The target is the translation repressor RelE from Gallibacterium anatis.

Target sequence: MAKFNLNAKNSFKRDAKKNLDLFFTAEWLEVINCLVNRISMPDKYCDHQLKGKLKVFRKCHVRPDLLLVYSVNEKLKQIELIRLASHSDLF

Starting nanobody, numbered sequentially along its chain: EVQLVESGGGLVQTGDSLRLSCAASGSLSSDYWMAWFRQAPGKQRELVARVDDDGDTKYADFAKVRFTISRDTAKQTVYLQMSSLRPEDTAVYYCAVVDNFIVYWGQGTQVTVSS

Structure prediction before any mutation:
């Protein structure tokens, strides 16, 4: 079973520094495990594709108030982490 | 693969100091973060302190006065200086590293503070 690699955009790295405690949580480990192994996330994370011009991106709720925006490159076997922020910060 | 080795734990008396060390082996990126957690019997694992890749620190409220986290980036090592130890500090202390947004845990080192 091929694992996908994680890459992060600078926007995600900046967001991550505001949310460092997240990366030690079971929720984050579960989300990342699903992403790198290409497993469907449990429903509580509300993972779905964005619409329109953003349809190459997906988002999920790693916490009710904290959204992960990411994309999947199947050819390169890469998960690209884009943003980690509240709904209001993304908007 | 990243491996973490904690050391410095042991049995001490109330009021004593201890310095915990944790060395990470293997290749880490330039942007890894390190932390100390602790878990007392029957309790949930809790953050003690963490230090990010820029050297910025955060402490749990119980640790702000008595504990100091530091890191040696050349040795990929994080330290926890604990002073004025109390029996309620008795726990297994775990080192953690987040590298490329993936967490690695050490096996823990026991700290026991007798009255």
């Amino acid at each position: 079973m091929a694992k996908f690699n994680l890459n992060a955009k600078n926007s995600f790295k900046r967001d991550a520094k505001k949310n460092l405690d997240l990366f030690f949580t079971a929720e984050w480990l579960e989300v990342i495990n699903c992403l790198v192994n290409r497993i469907s996330m449990p429903d509580k994370y509300c993972d779905h594709q964005l619409k329109g011009k953003l349809k190459v991106f997906r988002k999920c709720h790693v916490r009710p108030d904290l959204l992960l925006v990411y994309s999947v490159n199947e050819k390169l076997k890469q998960i690209e982490l884009i943003r980690l922020a509240s709904h209001s910060d993304l908007f | 693969e990243v491996q973490l080795v904690e050391s410095g734990g042991g049995l001490v008396q109330t009021g004593d100091s201890l310095r915990l060390s944790c060395a990470a082996s293997g290749s880490l990126s330039s942007d890894y973060w390190m932390a100390w957690f602790r878990q007392a019997p029957g309790k949930q694992r809790e953050l003690v302190a963490r230090v990010d890749d820029d050297g910025d620190t955060k402490y749990a409220d119980f640790a702000k006065v008595r504990f100091t986290i530091s890191r040696d980036t050349a040795k990929q090592t994080v330290y926890l200086q604990m002073s004025s130890l109390r029996p309620e500090d008795t726990a297994v202390y775990y080192c953690a590293v987040v590298d490329n947004f993936i967490v690695y845990w050490g096996q823990g080192t026991q700290v026991t503070v007798s009255s």

All structures and binding effects described here are computed predictions, not measurements.

Step 1. The binder's Ala35, in CDR1, rests against target Phe24. Does Ala35Met raise predicted binding?

Result: It doesn't; it lowers it sharply. The variant has no reliable modelled pose, but methionine is probably too long for the space beside Phe24. The starting design remains the parent sequence, the one on which new swaps are made.

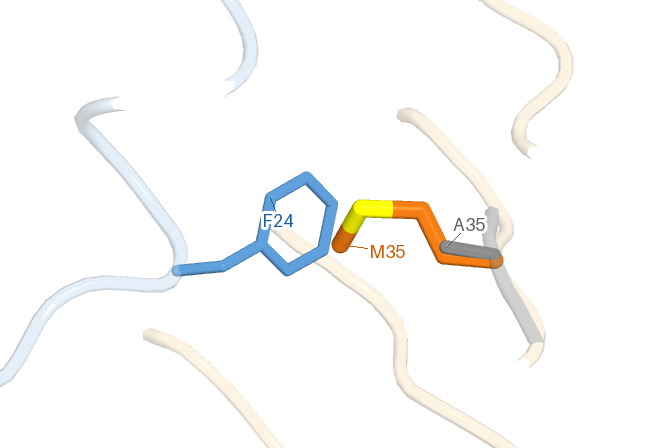
Ala35Met overlaid on the parent pose near target Phe24, with the old side chain gray, the new one orange and target residues blue. In every panel, a dashed line is a polar contact in that particular model; only those that persist from model to model count as bonds in the text.

Step 2. The binder's Val98, in CDR3, touches target Phe23 and Phe24. With Val98Ile, would you expect a stronger or weaker binder?

Result: Weaker, by prediction, so valine stays. The new contacts are uncertain, though the loss suggests little room for even one extra carbon against these rings.

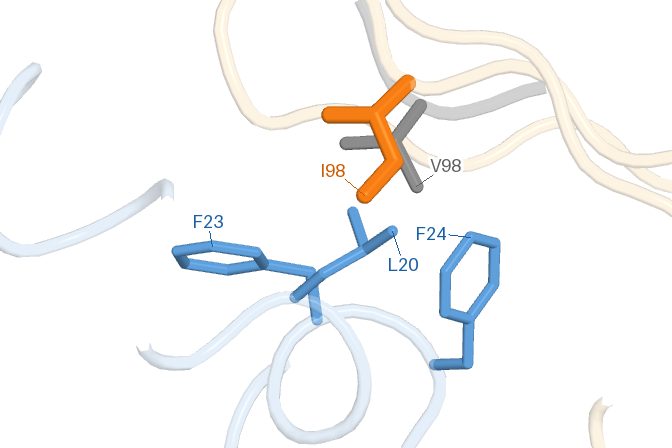
Val98Ile with target Leu20, Phe23 and Phe24.

Step 3. The binder's Ile102, in CDR3, lies against Leu6 on a target strand. Does Ile102Asp make a better or a worse binder?

Result: A far worse one in the prediction, with no dependable pose, and the swap is dropped. Aspartate likely forfeits a hydrophobic contact while placing a charge beside leucine.

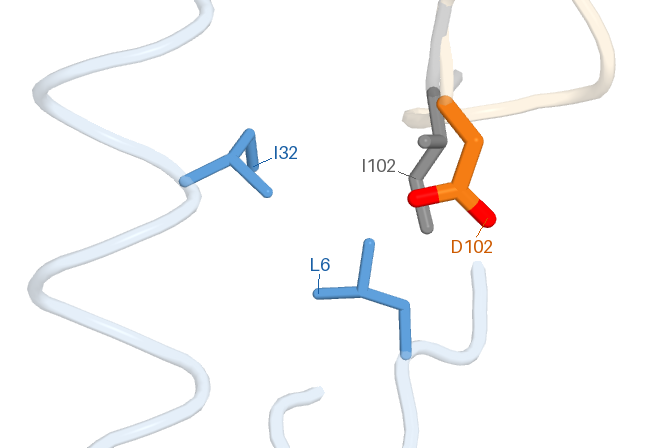
Ile102Asp overlaid on the parent pose, with target Leu6 and Ile32.

Step 4. The binder's Phe101, in CDR3, nestles among target Ala8, Phe12 and Phe23, and its backbone hydrogen-bonds to target Trp28. Does Phe101Leu raise binding?

Result: It doesn't; predicted binding falls steeply, and phenylalanine stays. The variant cannot be placed with confidence. Leucine is also hydrophobic, so the ring's size and flat shape probably matter here.

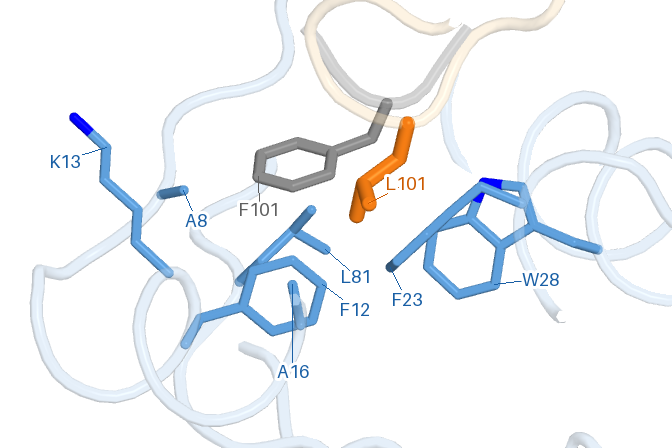
Phe101Leu overlaid on the parent pose, with target residues including Ala8, Phe12, Phe23 and Trp28.

Step 5. The binder's Val103, in CDR3, contacts target Phe24. Would Val103Lys give a stronger or weaker binder?

Result: Weaker, as computed, and the parent sequence stands. The pose is uncertain, but a long, charged side chain plausibly suits this nonpolar surface poorly.

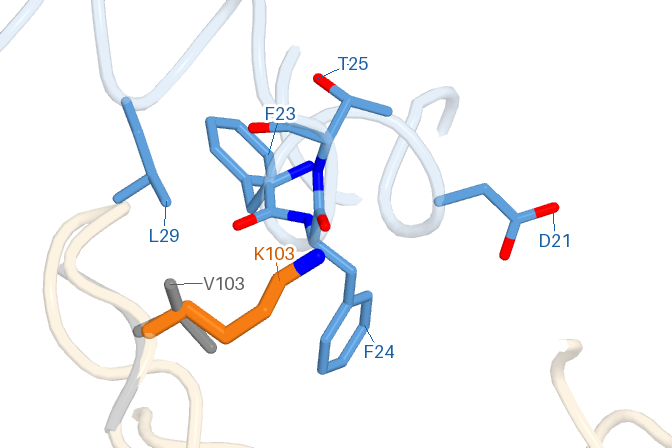
Val103Lys overlaid on the parent pose, with target Asp21, Phe23, Phe24, Thr25 and Leu29.

Step 6. The binder's Asp53, in CDR2, forms a salt bridge with target Lys17. Is the binder better or worse with Asp53Glu?

Result: Predicted to be worse, so aspartate stays. No trustworthy pose shows what glutamate does. Since the charge is unchanged, its extra length or flexibility may be the cost.

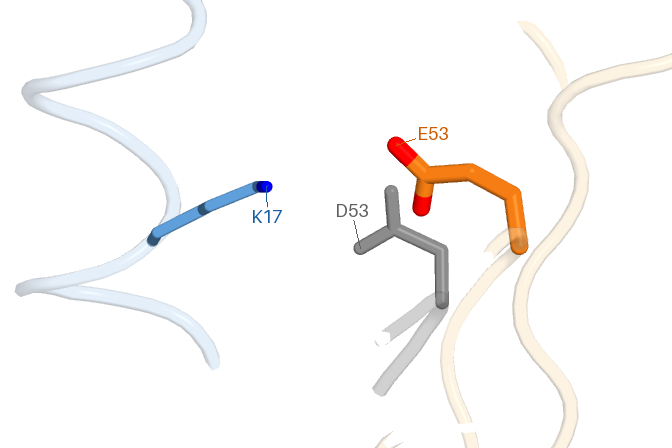
Asp53Glu with target Lys17.

Step 7. The binder's Val103 still sits against target Phe24. Does Val103Ala raise predicted binding?

Result: It does, and the swap enters the parent sequence. Ala103 only grazes target Phe23 and Phe24, but binder Trp33 now reaches Phe24, and binder Asp52 gains a salt bridge to target Lys17. A smaller side chain may let the neighbouring loops settle closer, which would also fit the loss with lysine.

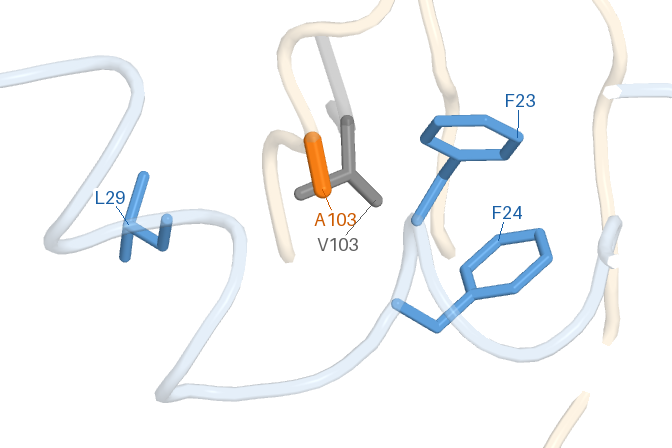
Val103Ala with target Phe23, Phe24 and Leu29.

Step 8. The binder's Trp33, in CDR1, lies across target Leu20, Phe23 and Phe24. If Trp33Leu were made, would you expect stronger or weaker binding?

Result: Much stronger, by prediction, and the swap is carried forward. Leu33 keeps the contacts with target Leu20 and Phe24 and gives up Phe23. The contacts alone don't explain the gain; perhaps leucine fits against this helical surface with less crowding than the bulky indole.

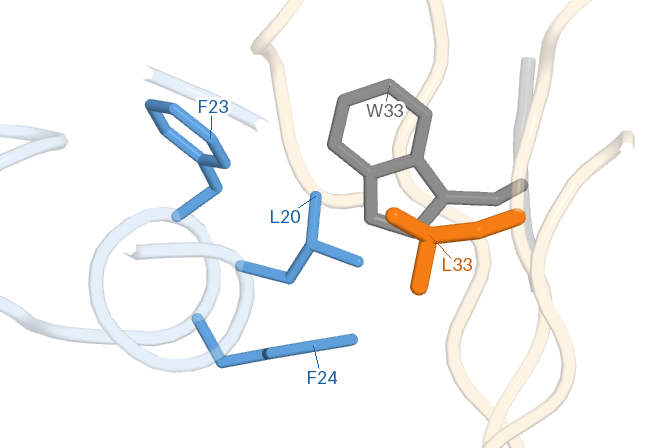
Trp33Leu with target Leu20, Phe23 and Phe24.

Step 9. The binder's Arg50, in CDR2, touches target Leu20 and forms a salt bridge with target Asp21. Binder Phe101 meets target Ala8, Phe12, Phe23 and Trp28. Does Arg50Thr/Phe101Leu make a better or a worse binder?

Result: A much worse one, as modelled, with no reliable pose, and neither swap is kept. Threonine cannot supply the salt bridge, but Phe101Leu is already damaging alone in step 4, so the share due to Arg50Thr is unknown.

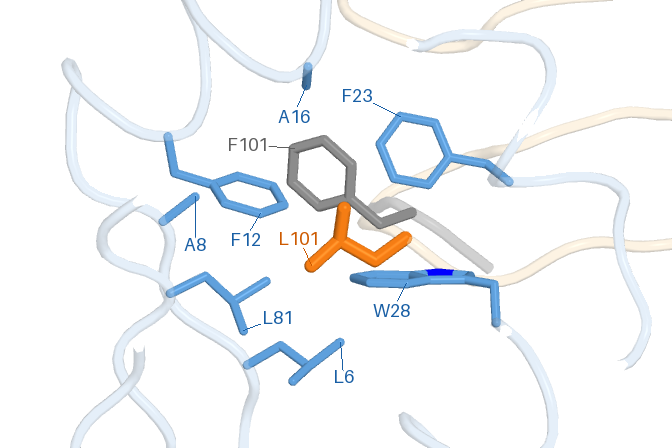
Phe101Leu overlaid on the parent pose, with target residues including Ala8, Phe12, Phe23 and Trp28.

Step 10. In the binder's CDR2, Arg50 touches target Leu20 and pairs with target Asp21, while Asp52 pairs with target Lys17. Does Arg50Asn/Asp52Asn raise binding?

Result: It doesn't; computed binding drops greatly, and both charged residues stay. The new contacts are unresolved. Neutral amides cannot form salt bridges, a likely cause of the loss, though the effects of the two swaps cannot be separated.

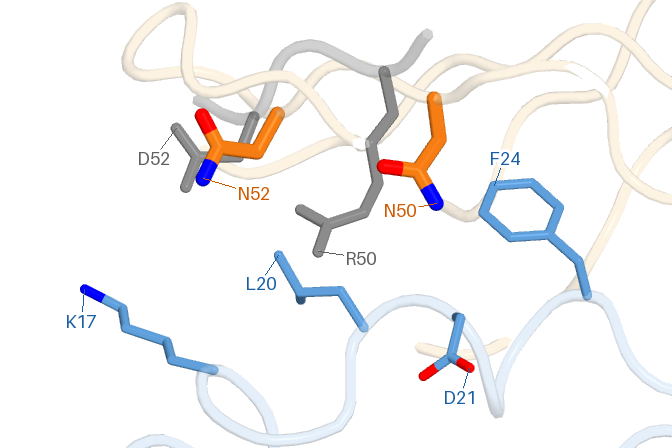
Arg50Asn/Asp52Asn with target Lys17, Leu20, Asp21 and Phe24.

Step 11. The binder's Asn100, in CDR3, just brushes target Leu6. Would Asn100Asp give a stronger or weaker binder?

Result: Far weaker in the prediction, so asparagine stays. Asp100 still skims Leu6, and binder Phe101 gains target Ala16, but binder Ile102 loses its contact with Leu6. A negative charge beside this hydrophobic strand residue may shift the loop, echoing Ile102Asp.

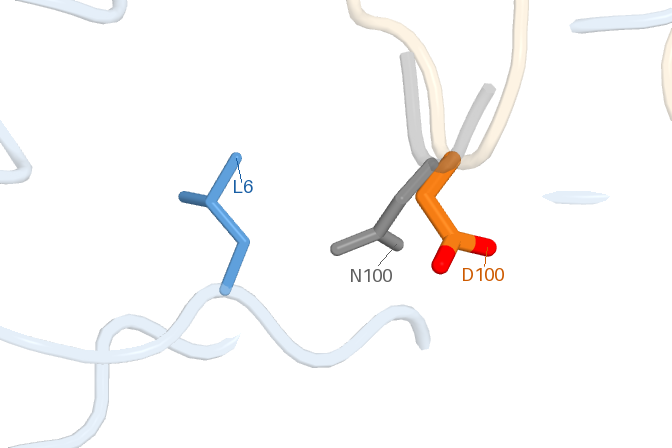
Asn100Asp with target Leu6.

Step 12. The binder's Asp31, in CDR1, and Asp99, in CDR3, make no lasting contact with the target. Is the binder better or worse with Asp31Ile/Asp99Tyr?

Result: Predicted to be better, and both swaps join the parent sequence. Neither new side chain engages the target consistently. However, binder Tyr32 gains a hydrogen bond to the backbone of target Lys13 and contacts with target Ala16 and Lys17, while binder Phe101 stops packing against target Trp28. The benefit is probably indirect, through loop shape, and cannot be assigned to either swap alone.

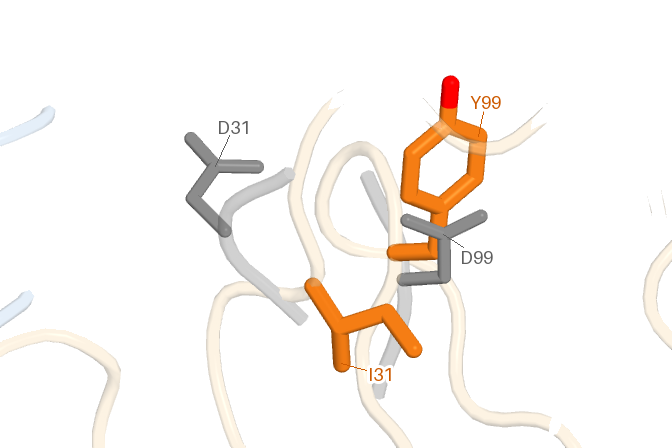
Asp31Ile/Asp99Tyr, with no target residue near enough to be drawn.

Step 13. The binder's Val98 remains against target Phe23 and Phe24. Does Val98Lys raise predicted binding?

Result: It doesn't; it lowers it severely, and the swap is discarded. The pose is uncertain, but lysine would probably bury a charge as well as add length. With isoleucine also losing, this position appears to prefer a compact, nonpolar side chain.

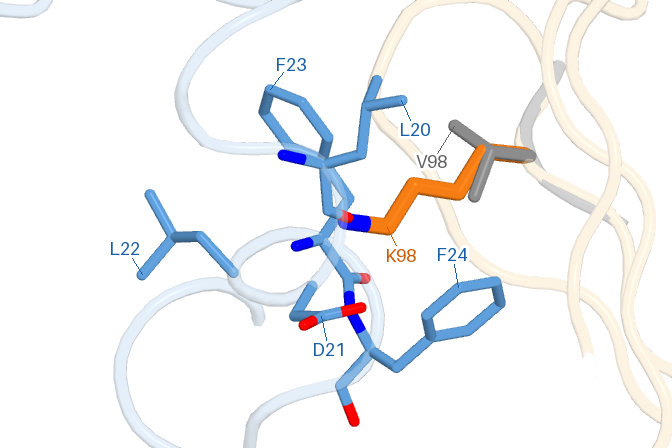
Val98Lys overlaid on the parent pose, with target Leu20, Asp21, Leu22, Phe23 and Phe24.

Step 14. The binder's Tyr32 hydrogen-bonds to the backbone of target Lys13 and lies along target Ala16, Lys17, Leu20 and Phe23. Binder Asp53 pairs with that same Lys17. With Tyr32His/Asp53Lys, would you expect a stronger or weaker binder?

Result: Weaker, as computed, and the parent sequence is unchanged. Neither new residue holds a steady contact, although binder Phe101 picks up target Ala16 and binder Ala103 closes on target Phe24. Histidine may lack tyrosine's reach, and lysine may be repelled by Lys17; either or both could account for the loss.

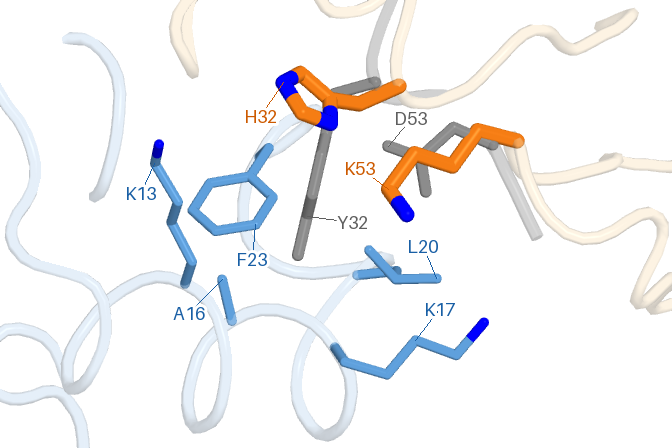
Tyr32His/Asp53Lys with target Lys13, Ala16, Lys17, Leu20 and Phe23.

Step 15. In the current parent sequence, binder Asn100 hydrogen-bonds to the backbone of target Leu6. Does Asn100Trp make a better or a worse binder?

Result: A worse one, by prediction, so the swap is dropped. Trp100 touches Leu6 only lightly, without the hydrogen bond, and binder Tyr32 loses its bond to the backbone of target Lys13. A small, neutral amide seems to suit this spot better than either a large ring or an acid.

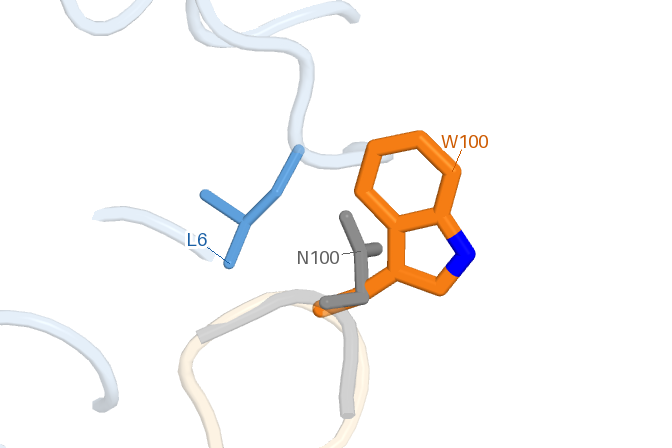
Asn100Trp with target Leu6.

Step 16. The binder's Asp56, in CDR2, has no persistent contact with the target. Does Asp56Thr raise binding?

Result: It doesn't; predicted binding is about level, and the parent sequence stands. Thr56 finds no steady partner either. Unlike the nearby aspartates that meet target Lys17, this one seems to contribute little.

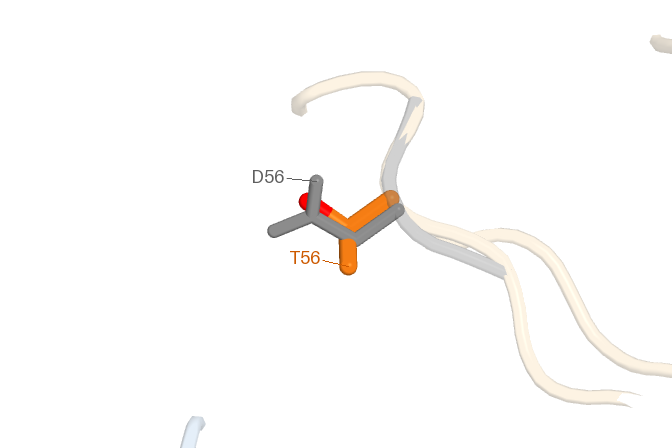
Asp56Thr, with no target residue close enough to appear.

Step 17. The binder's Gly55, also in CDR2, does not regularly touch the target. Would Gly55Leu give a stronger or weaker binder?

Result: Neither; modelled binding is comparable to before, and glycine stays. Leu55 gains no stable contact, so its added hydrophobic surface presumably has nothing on the target to cover.

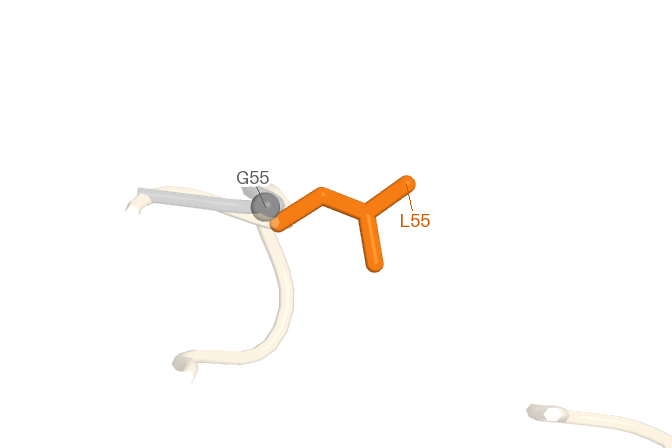
Gly55Leu, with no target residue within drawing range.

The best design overall carries Asp31Ile/Trp33Leu/Asp99Tyr/Val103Ala. It is predicted to bind far better than the starting nanobody, and its interface is modelled with confidence.

Final sequence: EVQLVESGGGLVQTGDSLRLSCAASGSLSSIYLMAWFRQAPGKQRELVARVDDDGDTKYADFAKVRFTISRDTAKQTVYLQMSSLRPEDTAVYYCAVVYNFIAYWGQGTQVTVSS

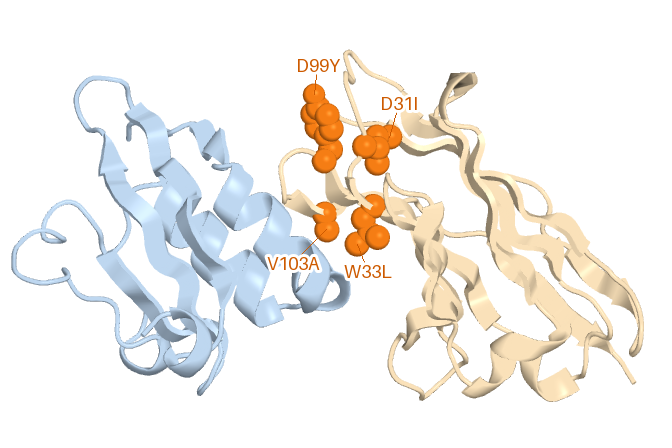
The whole final complex, with the target pale blue, the binder pale orange and the side chains that differ from the start as orange spheres.

The predictions favor modestly sized, nonpolar side chains against the target's helical patch of Leu20, Phe23 and Phe24. On the binder, that means leucine at 33, alanine at 35, valine at 98 and alanine at 103; every larger or charged alternative tried at these positions fares worse. Binder Phe37, Ala96 and Trp105 also surround target Phe24, though no step tests them.

Large aromatic rings appear useful elsewhere. Binder Phe101 fits among target Ala8, Phe12 and Phe23, where leucine is a poor substitute. Binder Tyr32 lies along the target helix and bonds to its backbone at Lys13, although it is tested only in a paired swap. Beside target Leu6, the predictions favor a neutral amide at binder position 100 and a hydrophobic residue at 102, and they disfavor aspartate at both.

Around this hydrophobic centre, the favored design matches charges: binder Asp52, Asp53 and Asp54 face target Lys17, and binder Arg50 and Lys58 face target Asp21. Lengthening Asp53 lowers predicted binding, as do the paired swaps that remove or reverse some of these charges, whereas binder positions 55 and 56 tolerate the swaps tried. The predictions thus argue against crowding the target's phenylalanines, putting charge on its nonpolar surface and breaking the salt bridges at the rim.